The starting design is a 64-residue minibinder that lays two helices against the 7,8-dihydroneopterin aldolase of Oceanospirillales.

Target sequence: MDKVLIEQLEVSTVIGVYEWEKQQPQPLIIDLAMDIDCTAAMQSDDLTDALDYAKVAELVTQYCNKEQFQLLEKLAGELIRLIFTEFSVAAVKIKIRKPQAIENGIAAVECFRTREQMN

Starting binder sequence: GEEEEAEDQAFIARFFVVSIKIMRNPDDGDIRAEHRRMHKEYLKVGERARRRRKERERREREQQ

Structure prediction before any mutation:
Amino acid sequence: MDKVLIEQLEVSTVIGVYEWEKQQPQPLIIDLAMDIDCTAAMQSDDLTDALDYAKVAELVTQYCNKEQFQLLEKLAGELIRLIFTEFSVAAVKIKIRKPQAIENGIAAVECFRTREQMN
Amino acid sequence: GEEEEAEDQAFIARFFVVSIKIMRNPDDGDIRAEHRRMHKEYLKVGERARRRRKERERREREQQ
Repeated sequence: MDKVLIEQLEVSTVIGVYEWEKQQPQPLIIDLAMDIDCTAAMQSDDLTDALDYAKVAELVTQYCNKEQFQLLEKLAGELIRLIFTEFSVAAVKIKIRKPQAIENGIAAVECFRTREQMN
Repeated sequence: GEEEEAEDQAFIARFFVVSIKIMRNPDDGDIRAEHRRMHKEYLKVGERARRRRKERERREREQQ
């Protein structure tokens, strides 16, 4: 299936299990791959037939700025659910990187769900 | 105190920037080394912030 991608979306989020993580936001980097049939948009050249990736990015960014979580997995799940609620995509793959989590690498989670799996 | 807290907040701002840099340049050895050094200080900053918060909470309880 065709995909619309957002790569290296930089967001600011209060996230983590440690007390100091709860007192200020930290940067996260998000990659999204959203399954959607692009055939209609290819033919019409009309935004109403396409996934509006600018709106996806804005919504994800605003959500991350407003909400607080302990786990990357929880944030990933809520973002997937939000995207399914607001957009007509068949599946979502999300990768969230947390550069401040460990000393000598970049911790990340990568999650995939179809719309059917969320029902 | 106030000076320590201000210095720790300045560090947090710098570490935010370095954290973006390593994401954009994951193979840069100098950036990786800087990130590693800053992460060690970040843990110490966290402990100082925890200590300051507990002291504020203790003082607030004594004033009630």

On the binder's first helix, Phe16, Ile20 and Met23 cover strand residues of the target, including Pro27 and Ile29, while Arg24 pairs with target Glu10. The second helix follows the target loop from Pro99 to Glu103, then reaches target Trp20 through Tyr42. Every verdict on binding derives from a predicted interface, so structures and outcomes alike are computed, not measured. Residues belong to the binder unless assigned to the target.

The mutant p.Arg32His/p.Tyr42Glu ranks lower than the starting design and is set aside. Originally Arg32 grazes target Asn104 and Tyr42 rests on target Trp20, but the mutant cannot be placed reliably. Exchanging an aromatic ring for a carboxylate beside tryptophan is a plausible cost, although the two replacements are not separated.

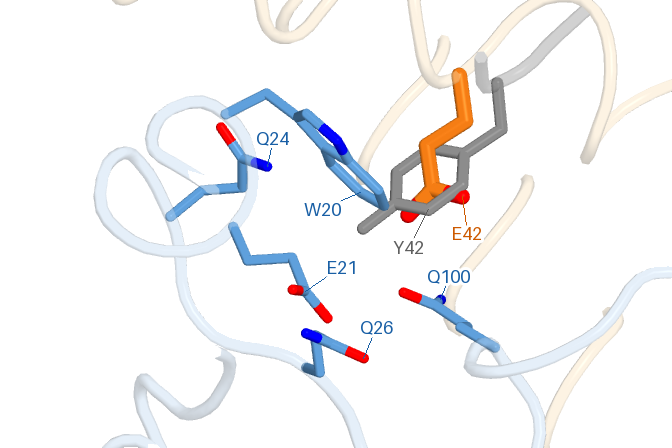
The p.Tyr42Glu site, with the old side chain gray, the new one orange, and target Trp20, Gln26 and Gln100 among the residues in blue. Here and below, any dashes link polar atoms that lie close in one sampled model; only those that persist from model to model count as bonds in the text.

For p.Met23Gln/p.Arg24Asn, the predicted effect is negative, and the starting design stays. Met23 lies against target Ile29, Arg97, Pro99 and Ile106, and Arg24 forms a salt bridge with target Glu10. The mutant's position is uncertain; it may suffer from an amide on a largely nonpolar patch, from the lost charge, or both.

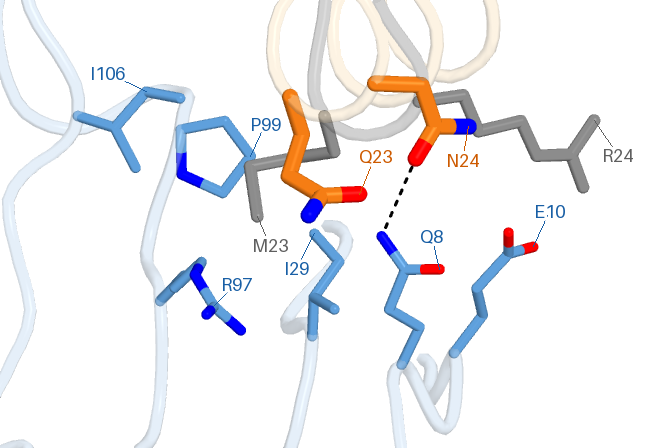
The replacements p.Met23Gln/p.Arg24Asn near target Glu10, Ile29, Arg97, Pro99 and Ile106.

The pair p.Arg37Lys/p.Arg53Leu is predicted to be neutral and is not kept. Neither side chain at position 37 holds a lasting contact. Leu53 gives up arginine's salt bridge to target Glu19 and only brushes target Glu19 and Gln23, suggesting that this bridge contributes little.

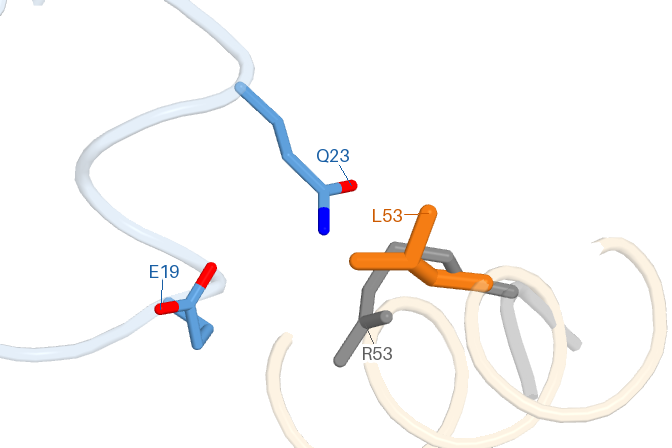
The replacement p.Arg53Leu beside target Glu19 and Gln23.

On its own, p.Phe16Asn ranks higher and becomes the best design so far. Phenylalanine covers target Ser12, Gln26 and Pro27; asparagine keeps the proline contact and adds a hydrogen bond to target Gln100. A small amide appears to suit this partly polar surface better than a bulky ring.

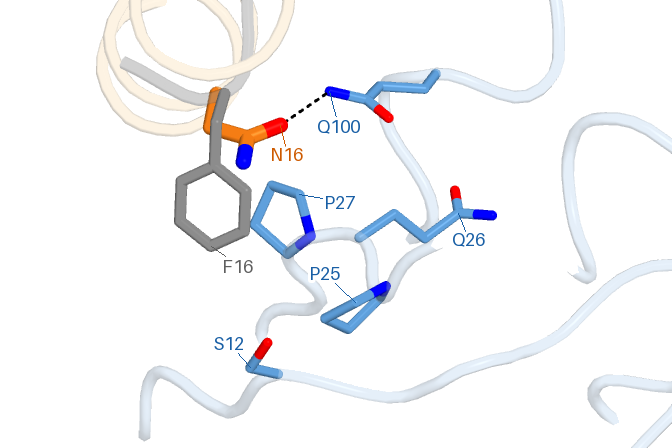
The replacement p.Phe16Asn with target Ser12, Gln26, Pro27 and Gln100.

Adding p.Gln9Leu/p.Ile12Glu is predicted to be deleterious, so neither replacement is retained. Ile12 leans on target Gln24, which Gln9 scarcely reaches, and the mutant has no dependable bound arrangement. Loss of the aliphatic contact at position 12 is a possible cause.

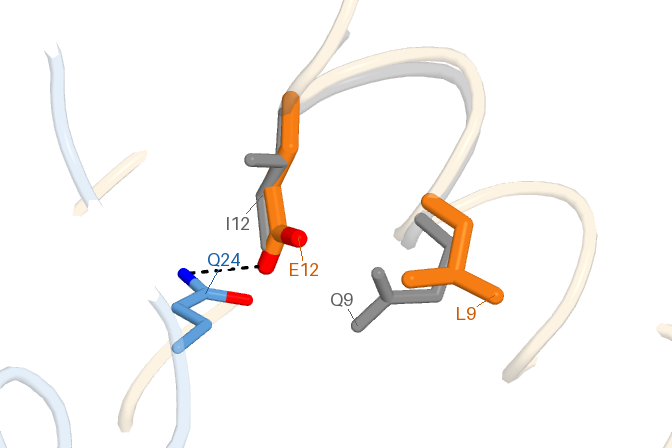
The replacements p.Gln9Leu/p.Ile12Glu next to target Gln24.

With p.Ile22Tyr/p.Tyr42Trp, the design is predicted to bind better, and both replacements are carried forward. Ile22 only skims target Pro99 and Ile106, whereas Tyr22 lies against target Gly105 and Ile106 and hydrogen-bonds to the glycine backbone. Trp42 keeps the contact with target Trp20 and extends to target Gln26 and Gln100. Elsewhere, Ala49 and Arg50 come to meet target Gln23 and Glu19, respectively. Either larger side chain could account for the gain.

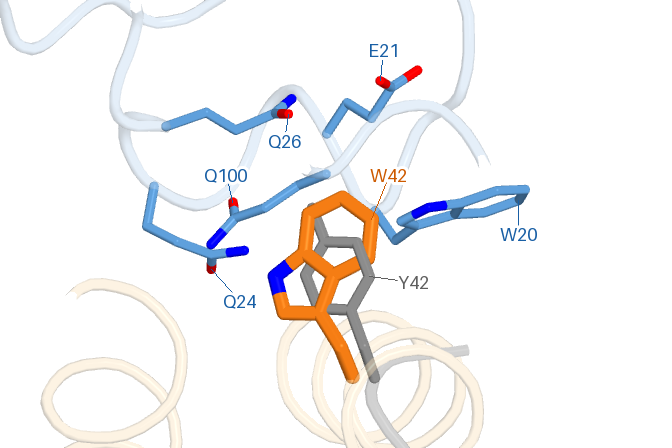
The replacement p.Tyr42Trp among target Trp20, Gln26 and Gln100.

The single replacement p.Ile12Gly ranks worse than the best design so far and is dropped. Isoleucine's contact with target Gln24 dwindles to almost nothing. The missing side chain probably matters, and glycine's flexibility may also destabilize the helix.

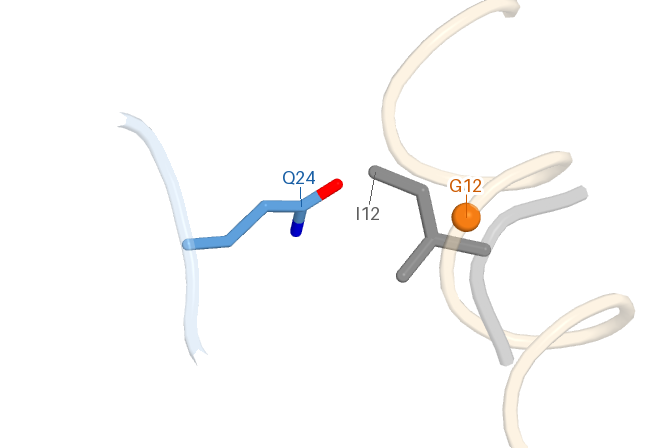
The replacement p.Ile12Gly opposite target Gln24.

The mutant p.Met23Val/p.Arg50Leu ranks far higher and takes over as the best design so far. Valine meets the same target residues as methionine (Ile29, Arg97, Pro99 and Ile106) with a shorter, less flexible side chain. Arg50 rests only on target Glu19, while Leu50 also covers target Trp20 and Gln23. In addition, Arg36 gains a salt bridge to target Glu103, and Glu47 reaches target Trp20. Better nonpolar fit is a likely explanation, but the credit cannot be divided.

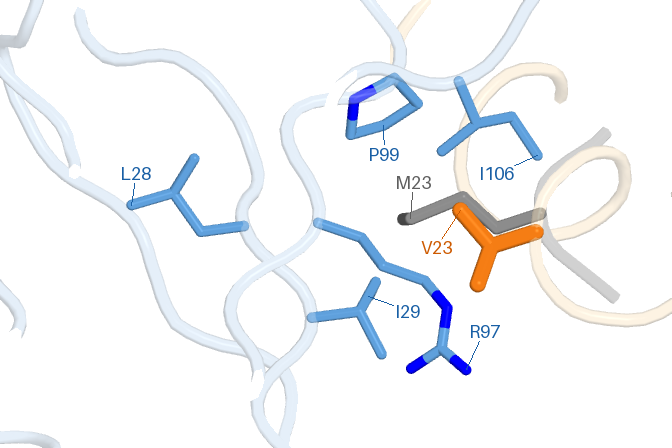
The replacement p.Met23Val facing target Ile29, Arg97, Pro99 and Ile106.

Introducing p.Tyr22Phe/p.Arg36Val leaves the ranking about level, and the pair is not adopted. Phe22 still covers target Gly105 and Ile106 without the backbone hydrogen bond. Val36 touches target Glu103 and Asn104 but cannot form arginine's salt bridge. Both polar links may be dispensable, or offset by new hydrogen bonds from Arg32 to target Asn104.

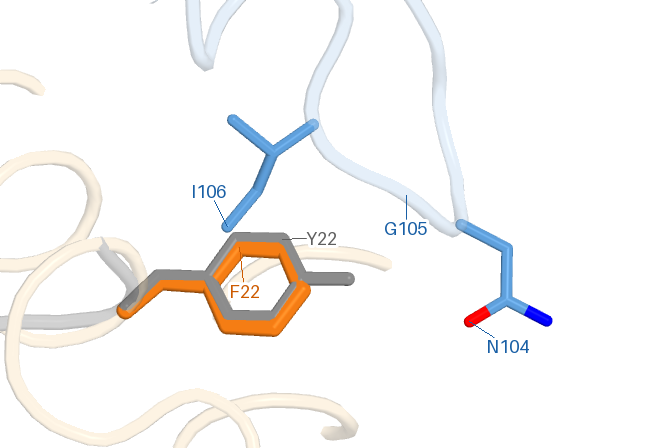
The replacement p.Tyr22Phe alongside target Asn104, Gly105 and Ile106.

The predicted effect of p.Ile20Tyr/p.His35Tyr is strongly negative, and it is discarded. Tyr20 meets target Glu10, Pro27 and Ile29, as isoleucine does. Tyr35 keeps histidine's hydrogen bond to the backbone of target Pro99 but trades that to target Glu103 for one to target Ile102. Meanwhile Tyr22 loses its hold on target Gly105, and Ser19 its packing against target Gln100. The larger rings may push neighbouring contacts out of register.

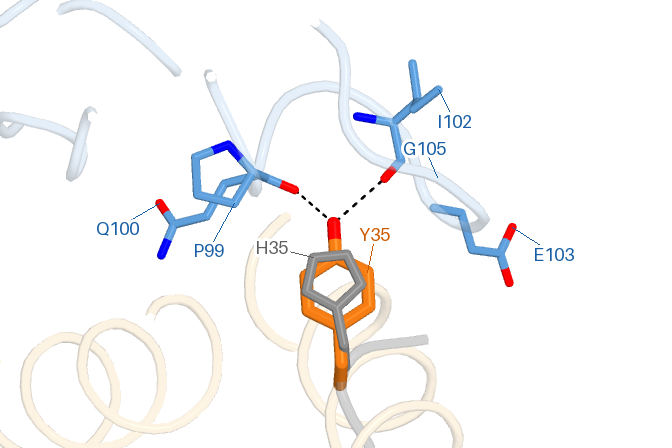
The replacement p.His35Tyr with target Pro99, Ile102 and Glu103.

The combination p.Arg36Tyr/p.Arg53Met is predicted to be neutral and goes no further. Tyr36 exchanges the salt bridge with target Glu103 for packing on that residue and target Asn104, and Glu47 leaves target Trp20. Position 53 hardly reaches target Gln23 with either side chain. Neither arginine seems essential.

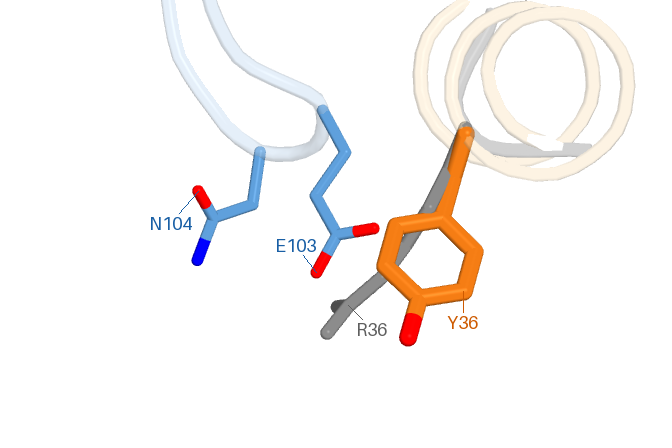
The replacement p.Arg36Tyr beside target Glu103 and Asn104.

A mutant carrying p.His39Arg/p.Arg53Lys ranks alongside the best design so far without displacing it. Like histidine, Arg39 hydrogen-bonds to the backbone of target Gln100 and lies on target Ile102 and Glu103. It adds a bond to the backbone of target Ala101, perhaps balanced by His35 letting go of target Glu103. Lys53 remains at the fringe, near target Gln23.

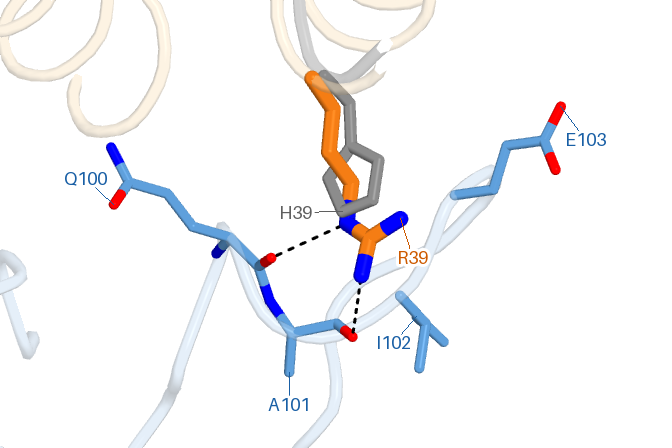
The replacement p.His39Arg along target Gln100, Ala101, Ile102 and Glu103.

With p.Ser19Tyr/p.Glu47Ile, the design is predicted to bind far worse, and the pair is rejected. Ser19 fits against target Pro99 and Gln100, hydrogen-bonding to the latter, and Glu47 touches target Trp20. No trustworthy placement emerges for the mutant. Tyrosine may be too large for the serine's space, though a contribution from position 47 cannot be excluded.

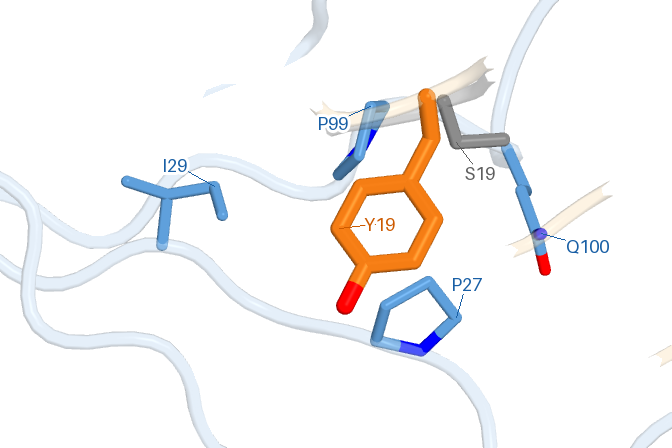
The replacement p.Ser19Tyr near target Pro27, Ile29, Pro99 and Gln100.

The replacements p.Phe15Asp/p.Ala49Ser rank far lower and are not taken up. Beforehand, Phe15 rests on target Gln100 and Ala49 on target Gln23; afterwards, the binder's position is unresolved. Both changes make a nonpolar contact polar, and the exchange of a ring for a short, charged group seems the more disruptive.

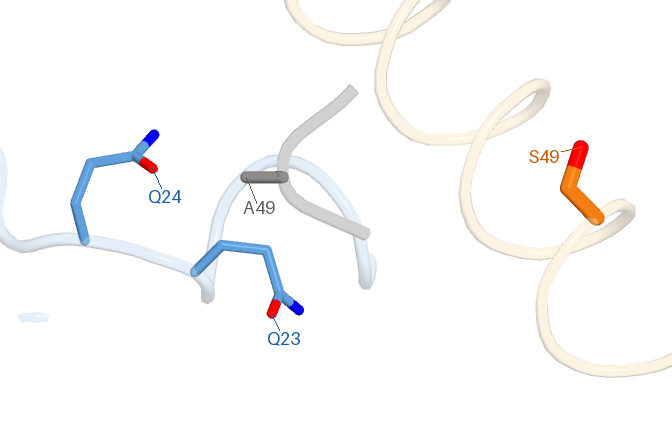
The replacement p.Ala49Ser near target Gln23 and Gln24, with the mutant superimposed on the earlier design's pose.

For p.Ile12Val/p.His39Arg, the predicted effect is negligible, leaving the best design so far in place. Valine preserves the contact with target Gln24, so a smaller branched side chain appears sufficient. Arg39 again adds a bond to the backbone of target Ala101 while His35 loses target Glu103.

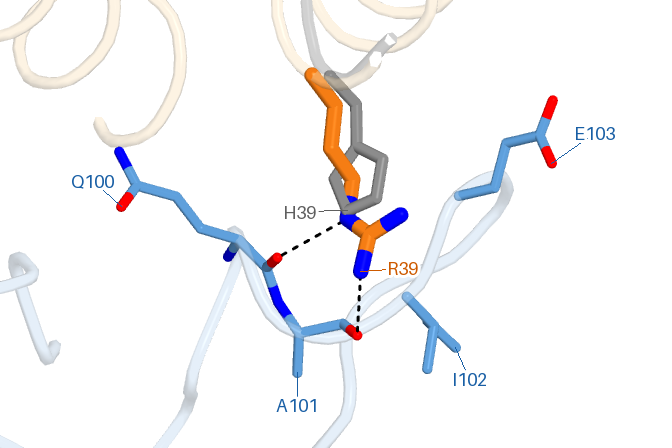
The p.His39Arg site with target residues Gln100 to Glu103.

The pair p.Phe15Asp/p.Lys40Leu is predicted to be strongly deleterious and is abandoned. It removes the ring that covers target Gln100 and the lysine that pairs with target Glu103, and the complex cannot be modelled with confidence. Two large losses now share Asp15, which points to the importance of Phe15 without isolating it.

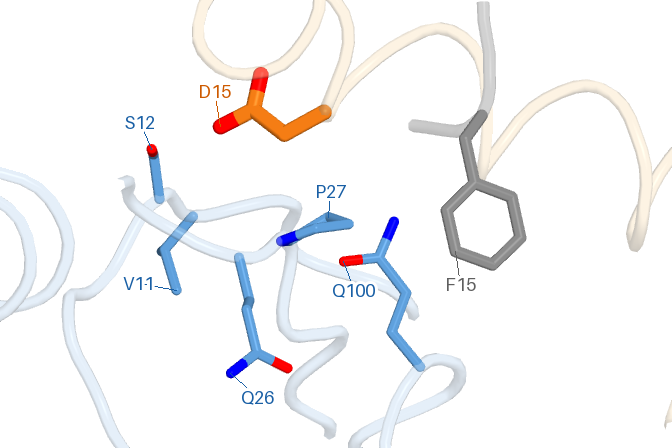
The replacement p.Phe15Asp near target Gln26, Pro27 and Gln100, with the mutant overlaid on the earlier design's pose.

The mutant p.Ile20Tyr/p.Trp42Ile ranks worse and is not kept. Tyr20 retains isoleucine's partners, but Ile42 holds only target Trp20, losing target Gln26 and Gln100. Val23 parts from target Ile106, Arg36 loses its salt bridge, and Ser19 again stops packing against target Gln100. That recurrence suggests crowding by Tyr20, although reduced coverage at position 42 may also count.

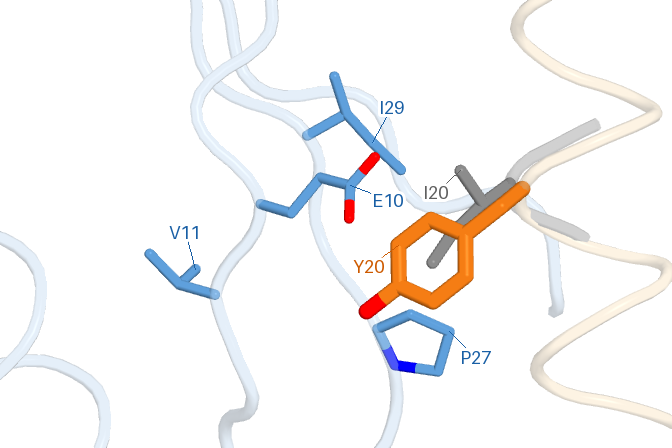
The replacement p.Ile20Tyr facing target Glu10, Pro27 and Ile29.

The reversion p.Trp42Tyr is predicted to be neutral, so tryptophan stays. Tyrosine keeps target Trp20 and Gln100, hydrogen-bonding to the latter, but loses target Gln26, while Leu50 slips off target Trp20. Either ring evidently serves here, which hints that the earlier gain from p.Ile22Tyr/p.Tyr42Trp owes more to position 22.

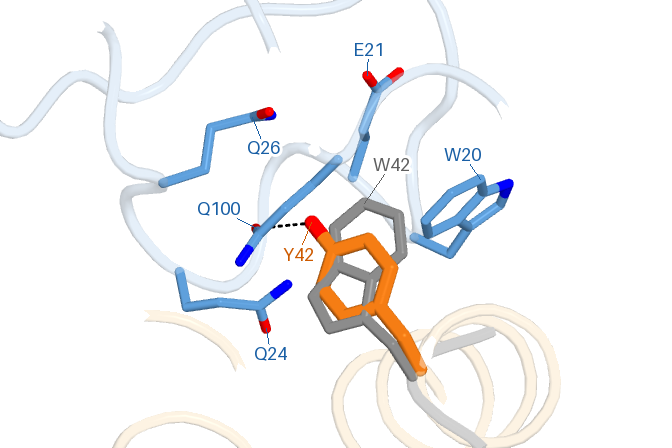
The replacement p.Trp42Tyr among target Trp20, Gln26 and Gln100.

With p.Tyr22Met/p.Arg53Lys, the ranking is essentially unchanged, and neither replacement is adopted. Methionine keeps target Ile106 but gives up tyrosine's packing and hydrogen bond at target Gly105; Lys53, like arginine, only grazes target Gln23. Arg36 loses its salt bridge, while Arg24 gains contacts with target Gln8 and Glu10. Reaching target Ile106 may be what matters most at position 22.

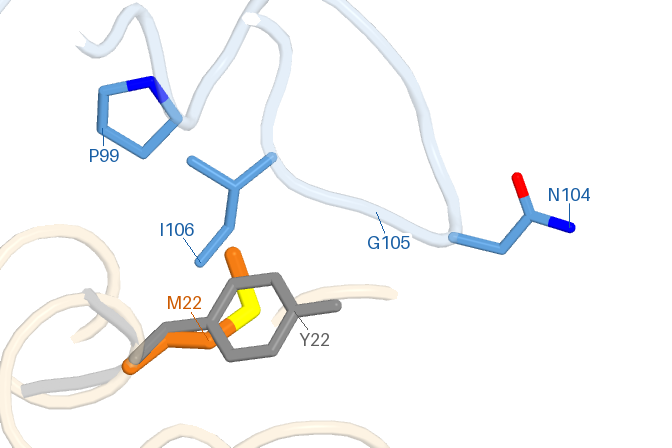
The replacement p.Tyr22Met beside target Pro99, Gly105 and Ile106.

The best design overall is p.Phe16Asn/p.Ile22Tyr/p.Met23Val/p.Tyr42Trp/p.Arg50Leu, which ranks far higher than the start and has a confidently predicted interface.

Its sequence is: GEEEEAEDQAFIARFNVVSIKYVRNPDDGDIRAEHRRMHKEWLKVGERALRRRKERERREREQQ

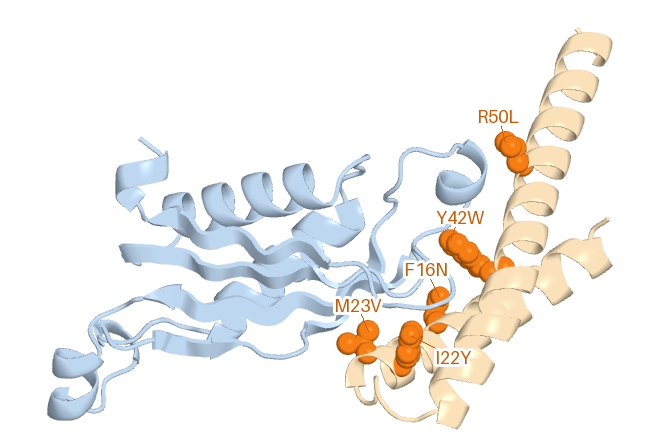
The whole final complex, with the target pale blue, the binder pale orange and the side chains that differ from the start as orange spheres.

Against this target, the predictions favor a first helix with compact side chains at its centre: Asn16 and Ser19 to hydrogen-bond with target Gln100, and Ile20 and Val23 to cover the nonpolar surface of target Pro27, Ile29, Pro99 and Ile106. Around them, they favor a branched aliphatic residue at position 12, phenylalanine at 15, and a side chain at 22 long enough to lie on target Ile106, whether tyrosine, phenylalanine or methionine. On the second helix, the preferred arrangement sets tryptophan or tyrosine at 42 and leucine at 50 against target Trp20, with His35 and either histidine or arginine at 39 bonding to the backbone of the target loop. Positions 36 and 53 tolerate varied chemistry, and their salt bridges appear optional.

The predictions disfavor glycine at position 12 and prefer asparagine to phenylalanine at 16. On the less direct evidence of paired replacements, they also argue against acidic residues at 12, 15 and 42, amides at 23 and 24 together, and bulky tyrosine at 19, 20 or 35, where the target seems to leave little spare room.